The target was an SCP2 domain-containing protein from Actinomycetes.

Target sequence: MSDAQNRFEELRPVIDSTSGDDLVEQIAKQPEGIDGVLDLVFELTPSTFKAEKTRKQQGTFLYEISTPEGAKHYHVEIDHGECRIGKGIPAEHKVKIGVALPDFLQMTTGKLAGPQAFMTGKLKVSGNTFFAMKWRDWFSTL

Starting minibinder sequence: MSYEELKERARELIRELRRVLKARGLSLEQPAIMRIDEDVGALAMVIVEYGESGDGIEEEDLKEFIERLEKAVKKYQ

The predicted pose of the binder on its target:
């Protein structure tokens, strides 16, 4: 297991045992802070990528994650069976997925399913909603 | 089939999916739908956006959406 995966496994019990503002507080207390924990999640994301499921489709997911420190932006570009992670807002995106930090983290562990988060108002999806749905085909939870 | 015909086909399939799910005591809006059937749960997200307006899906995506809807309907018939 990589150092990044080992670190995520240390965070998993905290993510799964708390929620909402309490979870935000626990994450903000981590040595790497909110930014460091989000960087960790997106560093690990490519390890769950299922290139064969993309059927040569391409496009970029923009994640906008709401935190007490302001919105954090990450993008995931899918192209030619590859995924590339970037920090910040890309030049273009197929879909924008807005979500609060604690809900985002529980989605990464699988405690909260993406479609369920959408149906309960925890996700703000704009752009190509069908493309957003494909995330679960193309990536596993961490 | 034209884009407008594909949109009408998708609407028809959404209505049929709701009907066959209801016959089994299921609903696209129920909180546990994702745990009961992950494919239907994922489709519910798109159906909420699409079924109200019929817009916003590119033709190639609409064809794939129709395929997924057909599979879901067949599963619950």
């Amino acid at each position: 297991m990589s150092d990044a995966q080992n670190r995520f496994e240390e965070l998993r019990p905290v993510i799964d045992s708390t929620s909402g503002d309490d979870l935000v507080e626990q994450i903000a207390k981590q040595p790497e802070g909110i930014d460091g924990v989000l960087d960790l999640v997106f560093e690990l994301t490519p390890s769950t990528f299922k290139a064969e499921k993309t059927r040569k489709q391409q496009g970029t997911f923009l994640y906008e994650i709401s935190t007490p420190e302001g919105a954090k932006h990450y993008h995931v570009e899918i192209d030619h069976g590859e995924c590339r992670i970037g920090k910040g807002i890309p030049a273009e995106h197929k879909v924008k997925i807005g979500v609060a930090l604690p809900d985002f983290l529980q989605m990464t562990t699988g405690k909260l399913a993406g479609p369920q988060a959408f149906m309960t108002g925890k996700l703000k999806v704009s752009g190509n909603t069908f493309f957003a749905m494909k995330w679960r085909d193309w990536f596993s939870t961490l | 089939m034209s884009y407008e015909e594909l949109k009408e086909r998708a609407r028809e399939l959404i209505r049929e999916l709701r009907r066959v799910l209801k016959a089994r005591g299921l609903s696209l809006e129920q909180p546990a739908i994702m745990r009961i059937d992950e494919d239907v749960g994922a489709l519910a997200m798109v159906i909420v956006e699409y079924g109200e307006s019929g817009d916003g899906i590119e033709e190639e995506d609409l064809k794939e959406f129709i395929e997924r809807l057909e599979k879901a309907v067949k599963k619950y018939q």

All structures and binding effects here were predicted, not measured, and may be mistaken.

## Candidate 1: E38M+V46T

In the starting design, the first reference, binder E38 formed a salt bridge with target R136, and V46, also on helix 3, lay against target F130 and M133. E38M+V46T was predicted to destabilize the complex severely. No reliable binding pose emerged. Losing a charge pair or putting a hydroxyl beside hydrophobic residues could each have been responsible.

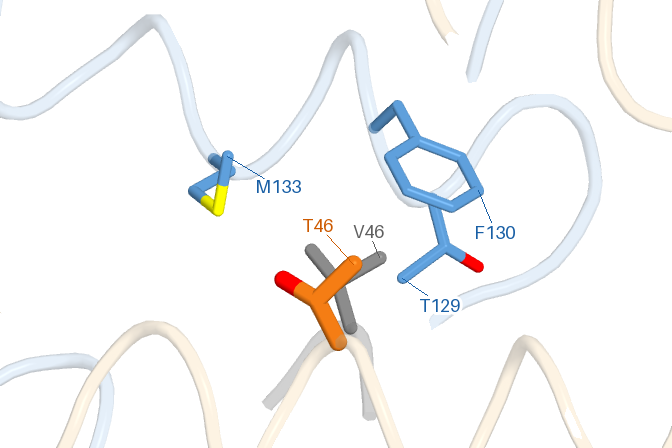
Binder V46T near target T129, F130 and M133, with the old side chain gray, the new one orange and target residues blue. Here and below, any dashes link polar atoms that lie close in one sampled model; a bond that most other predictions lack is treated as absent in the text.

## Candidate 2: M34E+E58D

Binder M34, on helix 2, rested on target A113 and P115, while loop residue E58 had no consistent partner. M34E+E58D was expected to help greatly and became the reference. E34 still met P115, and D58 made a salt bridge to target K94 and a hydrogen bond to target N128. Binder D61 also reached K94, and binder I57 settled against target F130. The shorter acid may have fitted the loop better to this polar patch, although both changes came together.

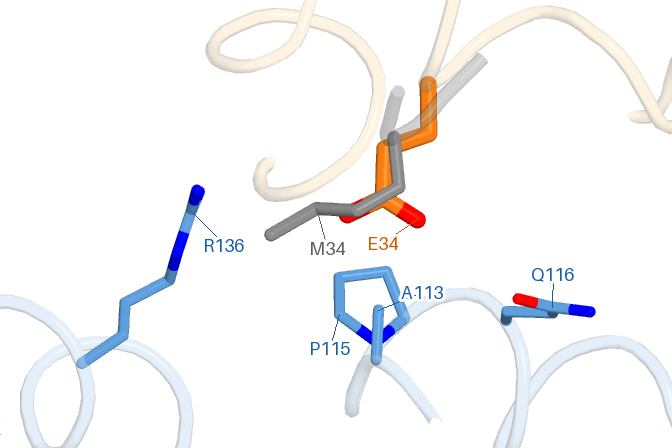
Binder M34E with target A113, P115, Q116 and R136.

## Candidate 3: D58E

D58E restored glutamate at the binder loop position that engaged target K94 and N128. It was predicted to be highly damaging. E58 only grazed N128, and binder I57 left target F130. Since the charge was unchanged, side-chain length probably mattered, which suggested that D58 had contributed to the preceding gain.

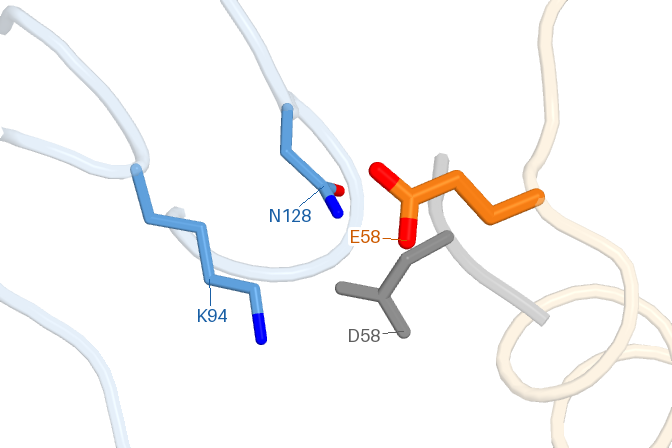
Binder D58E with target K94 and N128.

## Candidate 4: A42L+D61N

Binder A42, on helix 3, sat against target M133 and R136. On helix 4, D61 paired with target K94 and K134, hydrogen-bonded to N128 and touched F130. The combination was expected to hurt badly, and no dependable pose was found. Leucine may have crowded a close approach, or the amide may have weakened the lysine pairing; the effects could not be separated.

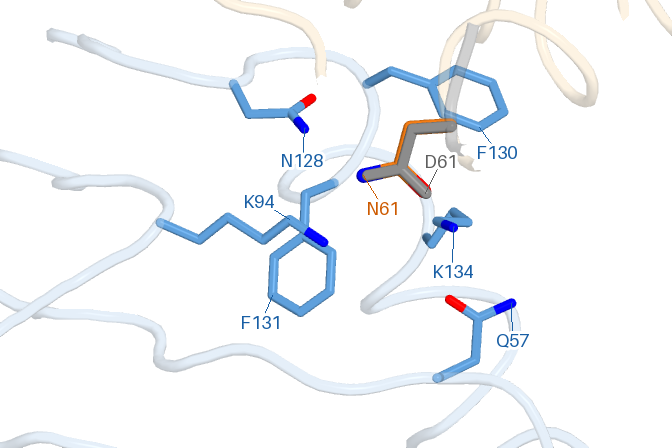
Binder D61N, laid onto the earlier design's pose, with target K94, N128, F130 and K134.

## Candidate 5: I57L

Binder loop residue I57 leaned on target F130. Replacing it with leucine was predicted to destabilize the complex strongly. L57 still touched F130, but the bridge from binder D58 to target K94 disappeared, as did contacts of binder A42 and V46 with target R136 and T129, respectively. The different branching may have disturbed this reference's loop arrangement.

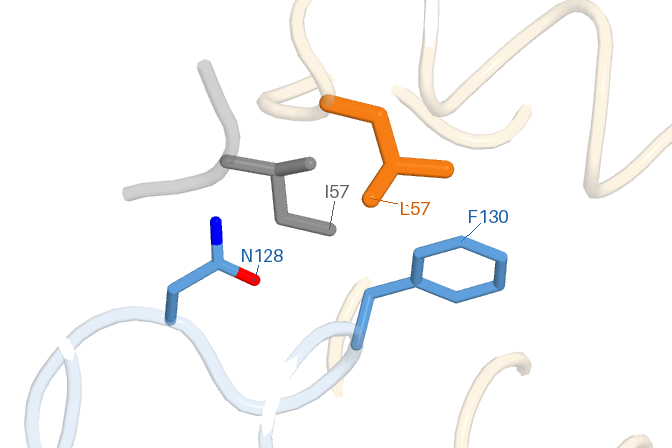
Binder I57L with target N128 and F130.

## Candidate 6: V48I+I57T

Binder V48, on helix 3, contacted target F118, and I57 contacted target F130. Together, V48I+I57T was predicted to be very damaging. I48 reached both F118 and target M119, whereas T57 lost F130 and merely brushed target N128. The lost hydrophobic contact in the loop may have outweighed any benefit on the helix.

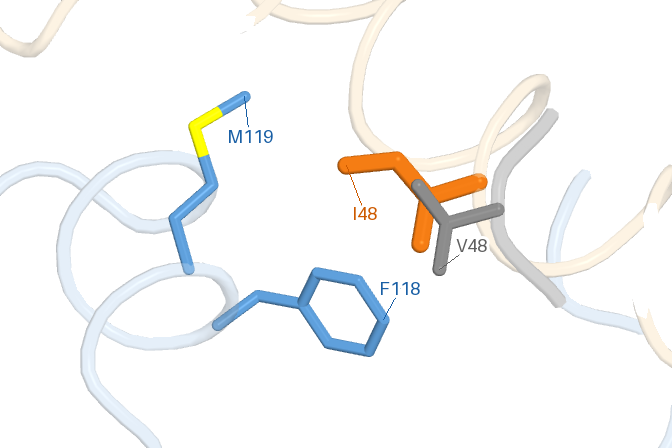
Binder V48I with target F118 and M119.

## Candidate 7: A44I+D61E

Binder A44, on helix 3, scarcely reached target M119, while D61 engaged target K94, N128, F130 and K134. A44I+D61E was expected to hurt. I44 lay against target P115 and M119, and E61 kept its partners except K134. Losing that salt bridge was one possible cause, though the bulkier residue at 44 could also have been at fault.

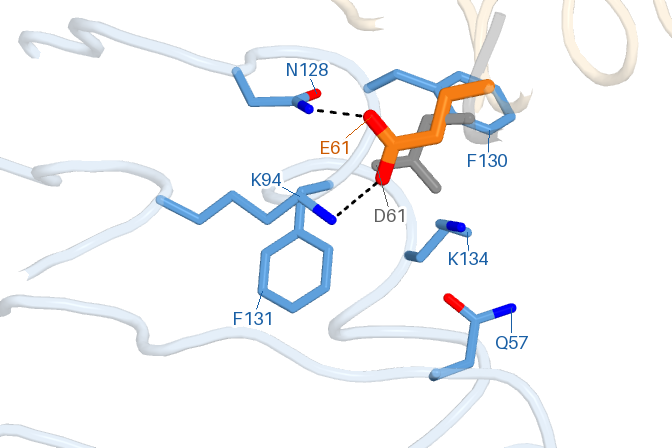
Binder D61E with target K94, N128, F130 and K134.

## Candidate 8: D61I

D61I alone replaced the binder aspartate that linked target K94, K134 and N128 beside F130. It was predicted to destabilize the complex greatly, and the binder could not be placed with confidence. A branched hydrocarbon offers neither charge nor side-chain hydrogen bonds, so it probably suited this polar patch poorly.

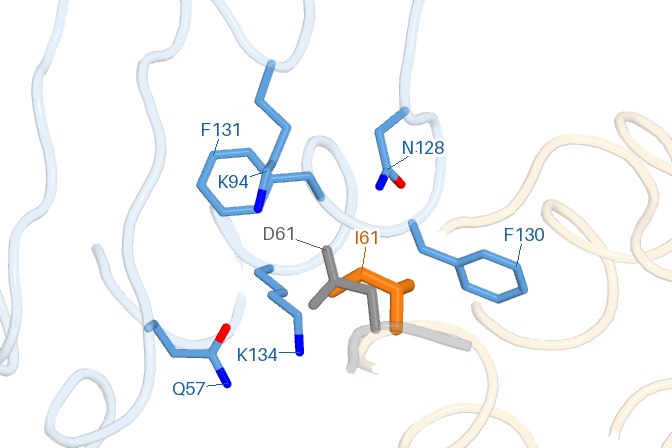
Binder D61I with target K94, N128, F130 and K134.

## Candidate 9: G41L

Binder G41, on helix 3, made only glancing contact with target P115. Leucine there was predicted to be damaging. L41 pressed against P115, but binder E34 lost that proline, and binder E64 lost a hydrogen bond to target Q57. The added bulk may have displaced its neighbours instead of filling spare room.

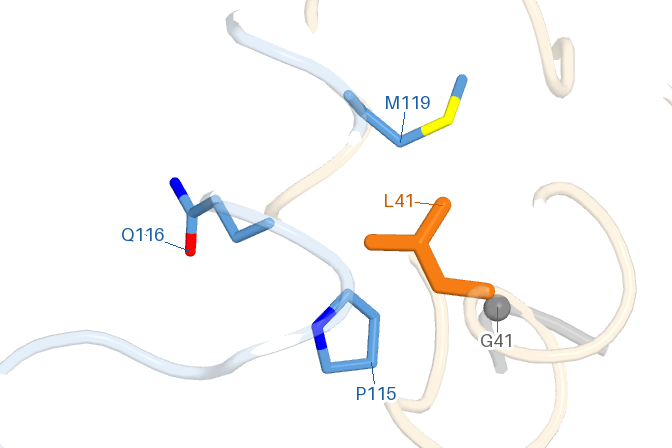
Binder G41L with target P115, Q116 and M119.

## Candidate 10: E34M+G54L

Binder E34 touched target P115, and loop residue G54 had no lasting target contact. E34M+G54L was expected to hurt considerably. M34 spread across target P115, Q116 and M119, while L54 found no partner. Elsewhere, binder V46, I57 and D58 lost contacts with target T129, F130 and K94, respectively. Extra packing at one end of the interface may have come at the other end's expense.

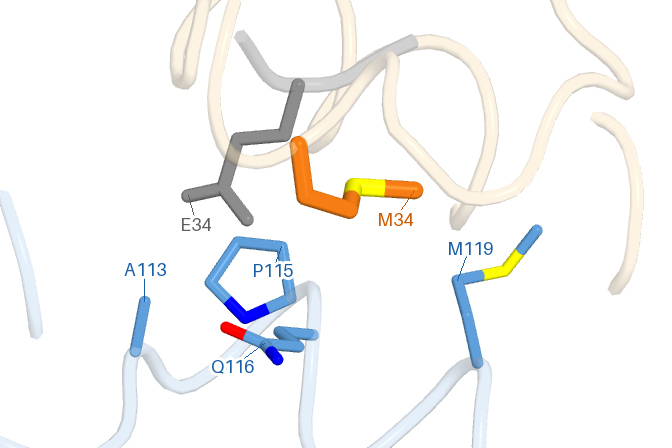
Binder E34M with target A113, P115, Q116 and M119.

## Candidate 11: L28I+P31I

On binder helix 2, L28 just skimmed target M119, and P31 made no regular contact. L28I+P31I was predicted to stabilize the complex and was carried forward as the reference. Neither isoleucine held the target steadily, but binder E29 met target M119, A32 met target P115, and I33 formed a backbone hydrogen bond to target Q116. Replacing proline, which restricts the backbone, may have helped reshape this segment. The gain came despite binder E34, I57 and D58 losing their respective contacts with target P115, F130 and K94.

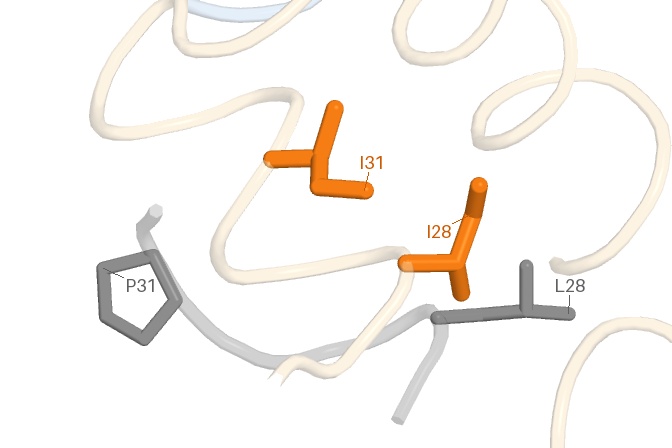
Binder L28I+P31I, with no target residue near enough to be drawn.

## Candidate 12: A44Q+M45A

Binder A44 lay at the fringe of target M119, while its neighbour M45 spanned target F118, T129 and M133. A44Q+M45A was predicted to be damaging. Q44 contacted M119, which binder V48 lost, and A45 retained only F118. Alanine was probably too short to cover the surface that methionine had, though the glutamine may have shared the blame.

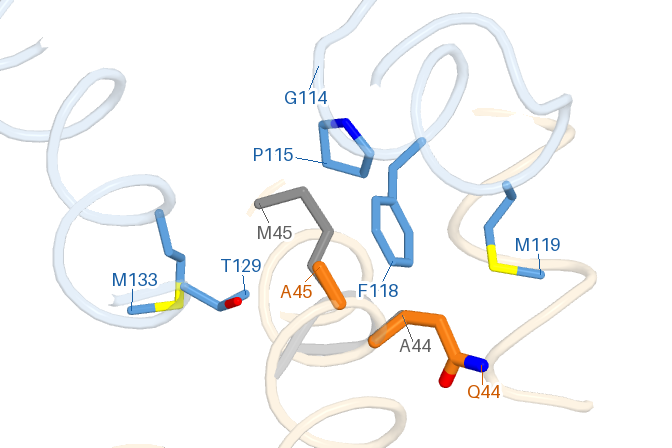
Binder A44Q+M45A with target F118, M119, T129 and M133.

## Candidate 13: E38Q+V46D

In this reference, binder E38 only brushed target A113 and R136, and V46 sat against target T129, F130 and M133. The pair of changes was expected to hurt. Q38 made a backbone hydrogen bond with R136, and D46 stayed against F130 and M133. Shielding a carboxylate from water between hydrophobic side chains was a plausible cost.

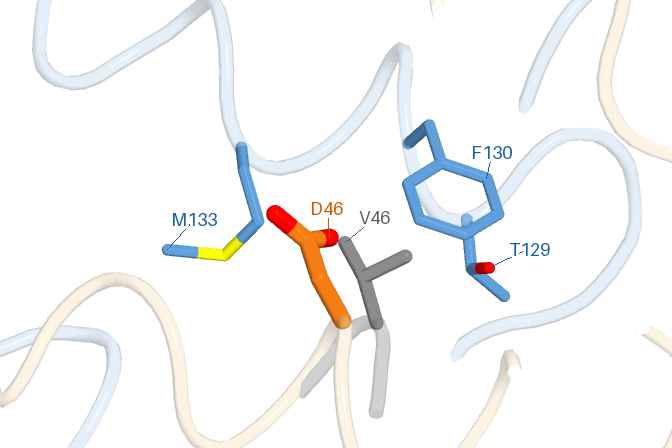
Binder V46D with target T129, F130 and M133.

## Candidate 14: I57L

I57L was tried on a reference in which binder I57 no longer had a steady target partner. This time it was predicted to be tolerated, with no clear gain, and the reference stayed. L57 touched target F130. The contrast with candidate 5 may have arisen because the bridge from binder D58 to target K94 was already gone.

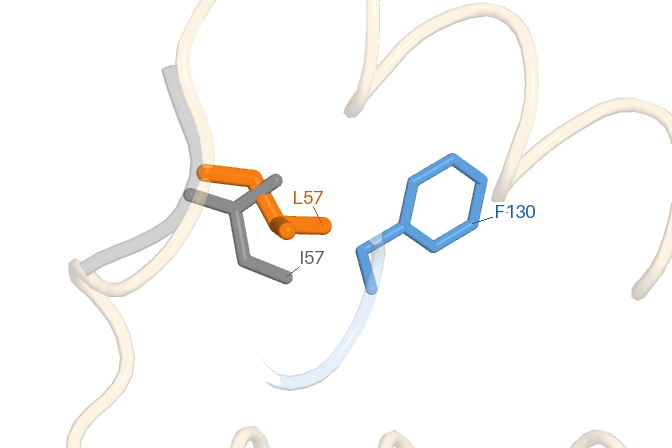
Binder I57L with target F130.

## Candidate 15: V20A

Binder V20, on helix 1, had no persistent contact with the target. Shortening it to alanine was expected neither to help nor to hurt, and the change was not kept. A20 also stayed out of the interface, which likely explained the indifference.

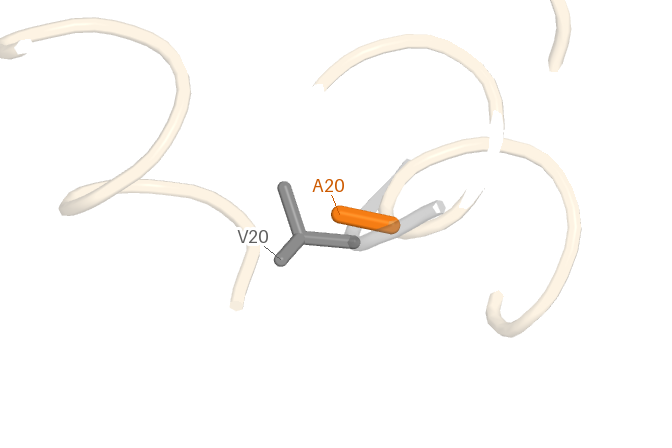
Binder V20A, with no target residue near enough to be drawn.

## Candidate 16: R35Y+D61Y

Binder loop residue R35 hydrogen-bonded to the backbone of target G110 and K111 and lay along A113 and Q116. Binder D61 touched target F130 and paired with K134. The two tyrosines were predicted to destabilize the complex severely. Y35 kept only A113. Y61 contacted target Q57 and F130 and hydrogen-bonded to K94, but lacked the K134 bridge. The rings apparently could not replace the lost polar interactions.

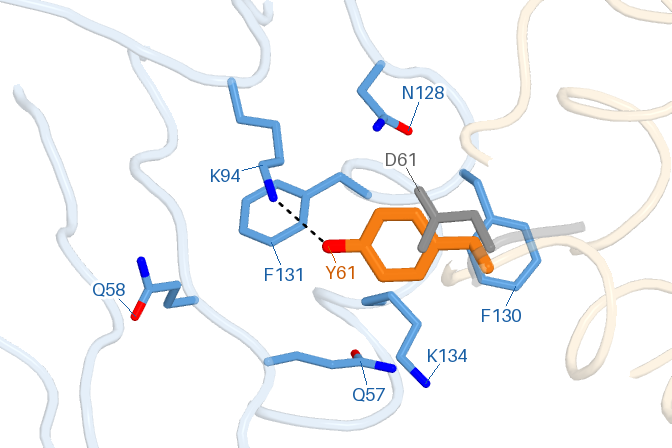
Binder D61Y with target Q57, K94, F130 and K134.

## Candidate 17: E38K+D61Q

Binder E38 was marginally in touch with target A113 and R136, while D61 held target F130 and K134. E38K+D61Q was predicted to be tolerated, leaving the reference in place. K38 hardly reached R136, and binder D39 lost its salt bridge to that arginine. Q61 kept F130 and hydrogen-bonded to target N128. In this setting, a neutral polar side chain seemed able to stand in for the acid at 61.

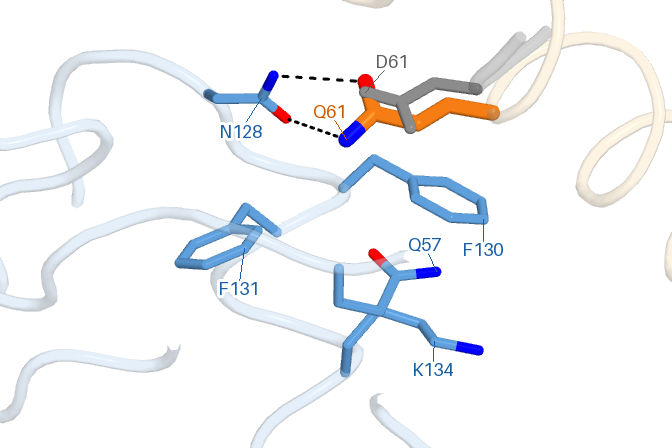
Binder D61Q with target N128, F130 and K134.

## Candidate 18: G54L

Binder loop residue G54, still without a regular target partner, was changed to leucine on its own. G54L was predicted to be advantageous and became the reference. L54 made no steady contact either; binder A32 gained target M119, and binder V46 lost target T129. These contacts did not clearly explain the gain. In candidate 10, the accompanying E34M or the earlier reference may have masked any benefit.

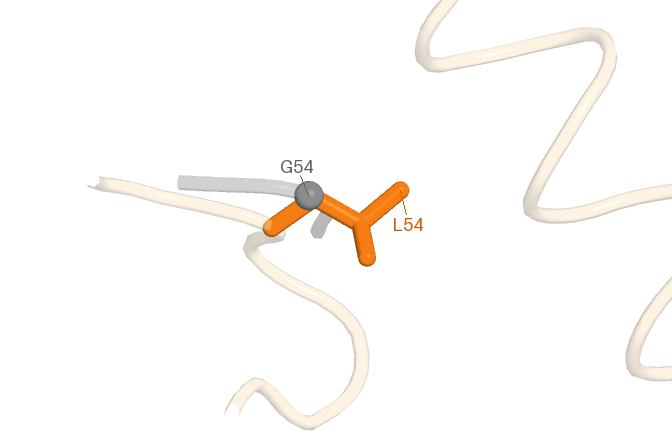
Binder G54L, with no target residue near enough to be drawn.

## Candidate 19: V46R+E49L

On binder helix 3, V46 rested on target F130 and M133, and E49 on target T129. V46R+E49L was expected to hurt greatly. The binder shifted: R46 left F130 and hydrogen-bonded to T129, while L49 moved onto target F118 and M119. Binder A32 lost target P115 and M119, and binder I33 lost its bond to target Q116. Accommodating a long, charged side chain on a hydrophobic surface may have driven the shift, as may the new leucine.

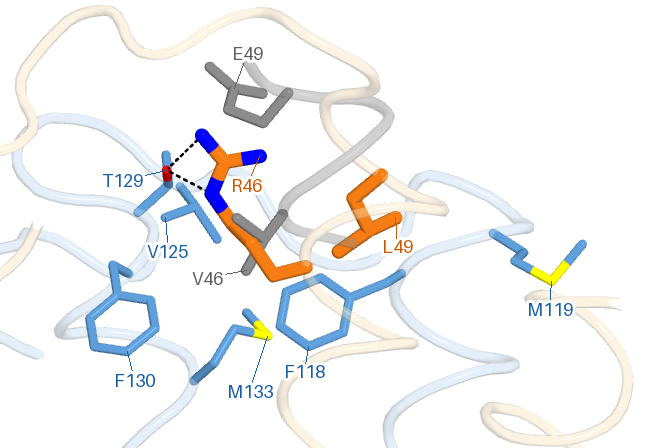
Binder V46R+E49L with target F118, M119, T129, F130 and M133.

## The final design and what the target favored

Candidate 18 was the best overall, carrying L28I+P31I+M34E+G54L+E58D. Together these changes were predicted to stabilize the complex greatly relative to the start.

Final sequence: MSYEELKERARELIRELRRVLKARGLSIEQIAIERIDEDVGALAMVIVEYGESLDGIDEEDLKEFIERLEKAVKKYQ

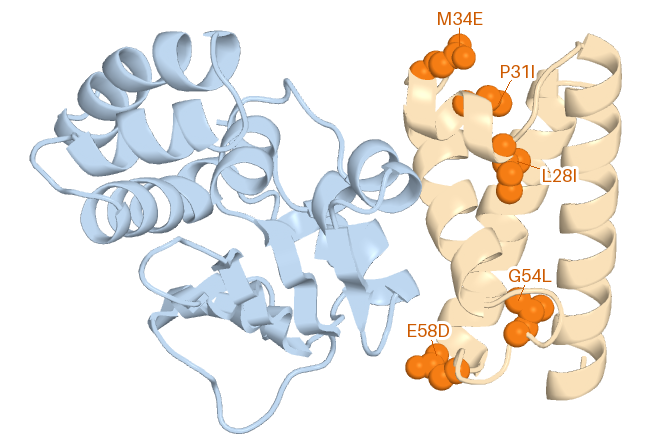
The whole final complex, with the target pale blue, the binder pale orange and side chains that differ from the start as orange spheres.

The predictions favored a hydrophobic face on binder helix 3, with A42, M45, V46 and V48 covering target F118, M119, F130 and M133, and F65 on helix 4 also meeting F130. Complementary charges bordered this patch: binder D39 paired with target R136, binder D61 and E64 with target K134, and binder R68 with target D137. At one edge, binder A32 sat on target P115 and M119, binder I33 bonded to target Q116, and binder R35 bonded to the target backbone at G110 and K111.

Binder position 61 appeared to want a side chain able to hydrogen-bond with target N128: aspartate was retained, glutamine was tolerated alongside E38K, and isoleucine was strongly disfavored. Aspartate was preferred to glutamate at 58 while that position engaged target K94. Changes without direct contacts, L28I+P31I and G54L, were also favored, possibly by shaping the backbone.

The predictions argued against bulk at binder position 41 and, less firmly because the changes came in pairs, against enlarging A42, shortening M45, replacing R35 or putting polar or charged residues at 46. New hydrophobic contacts were no assurance of better predicted binding, and the effect of a loop change could depend on the reference that carried it.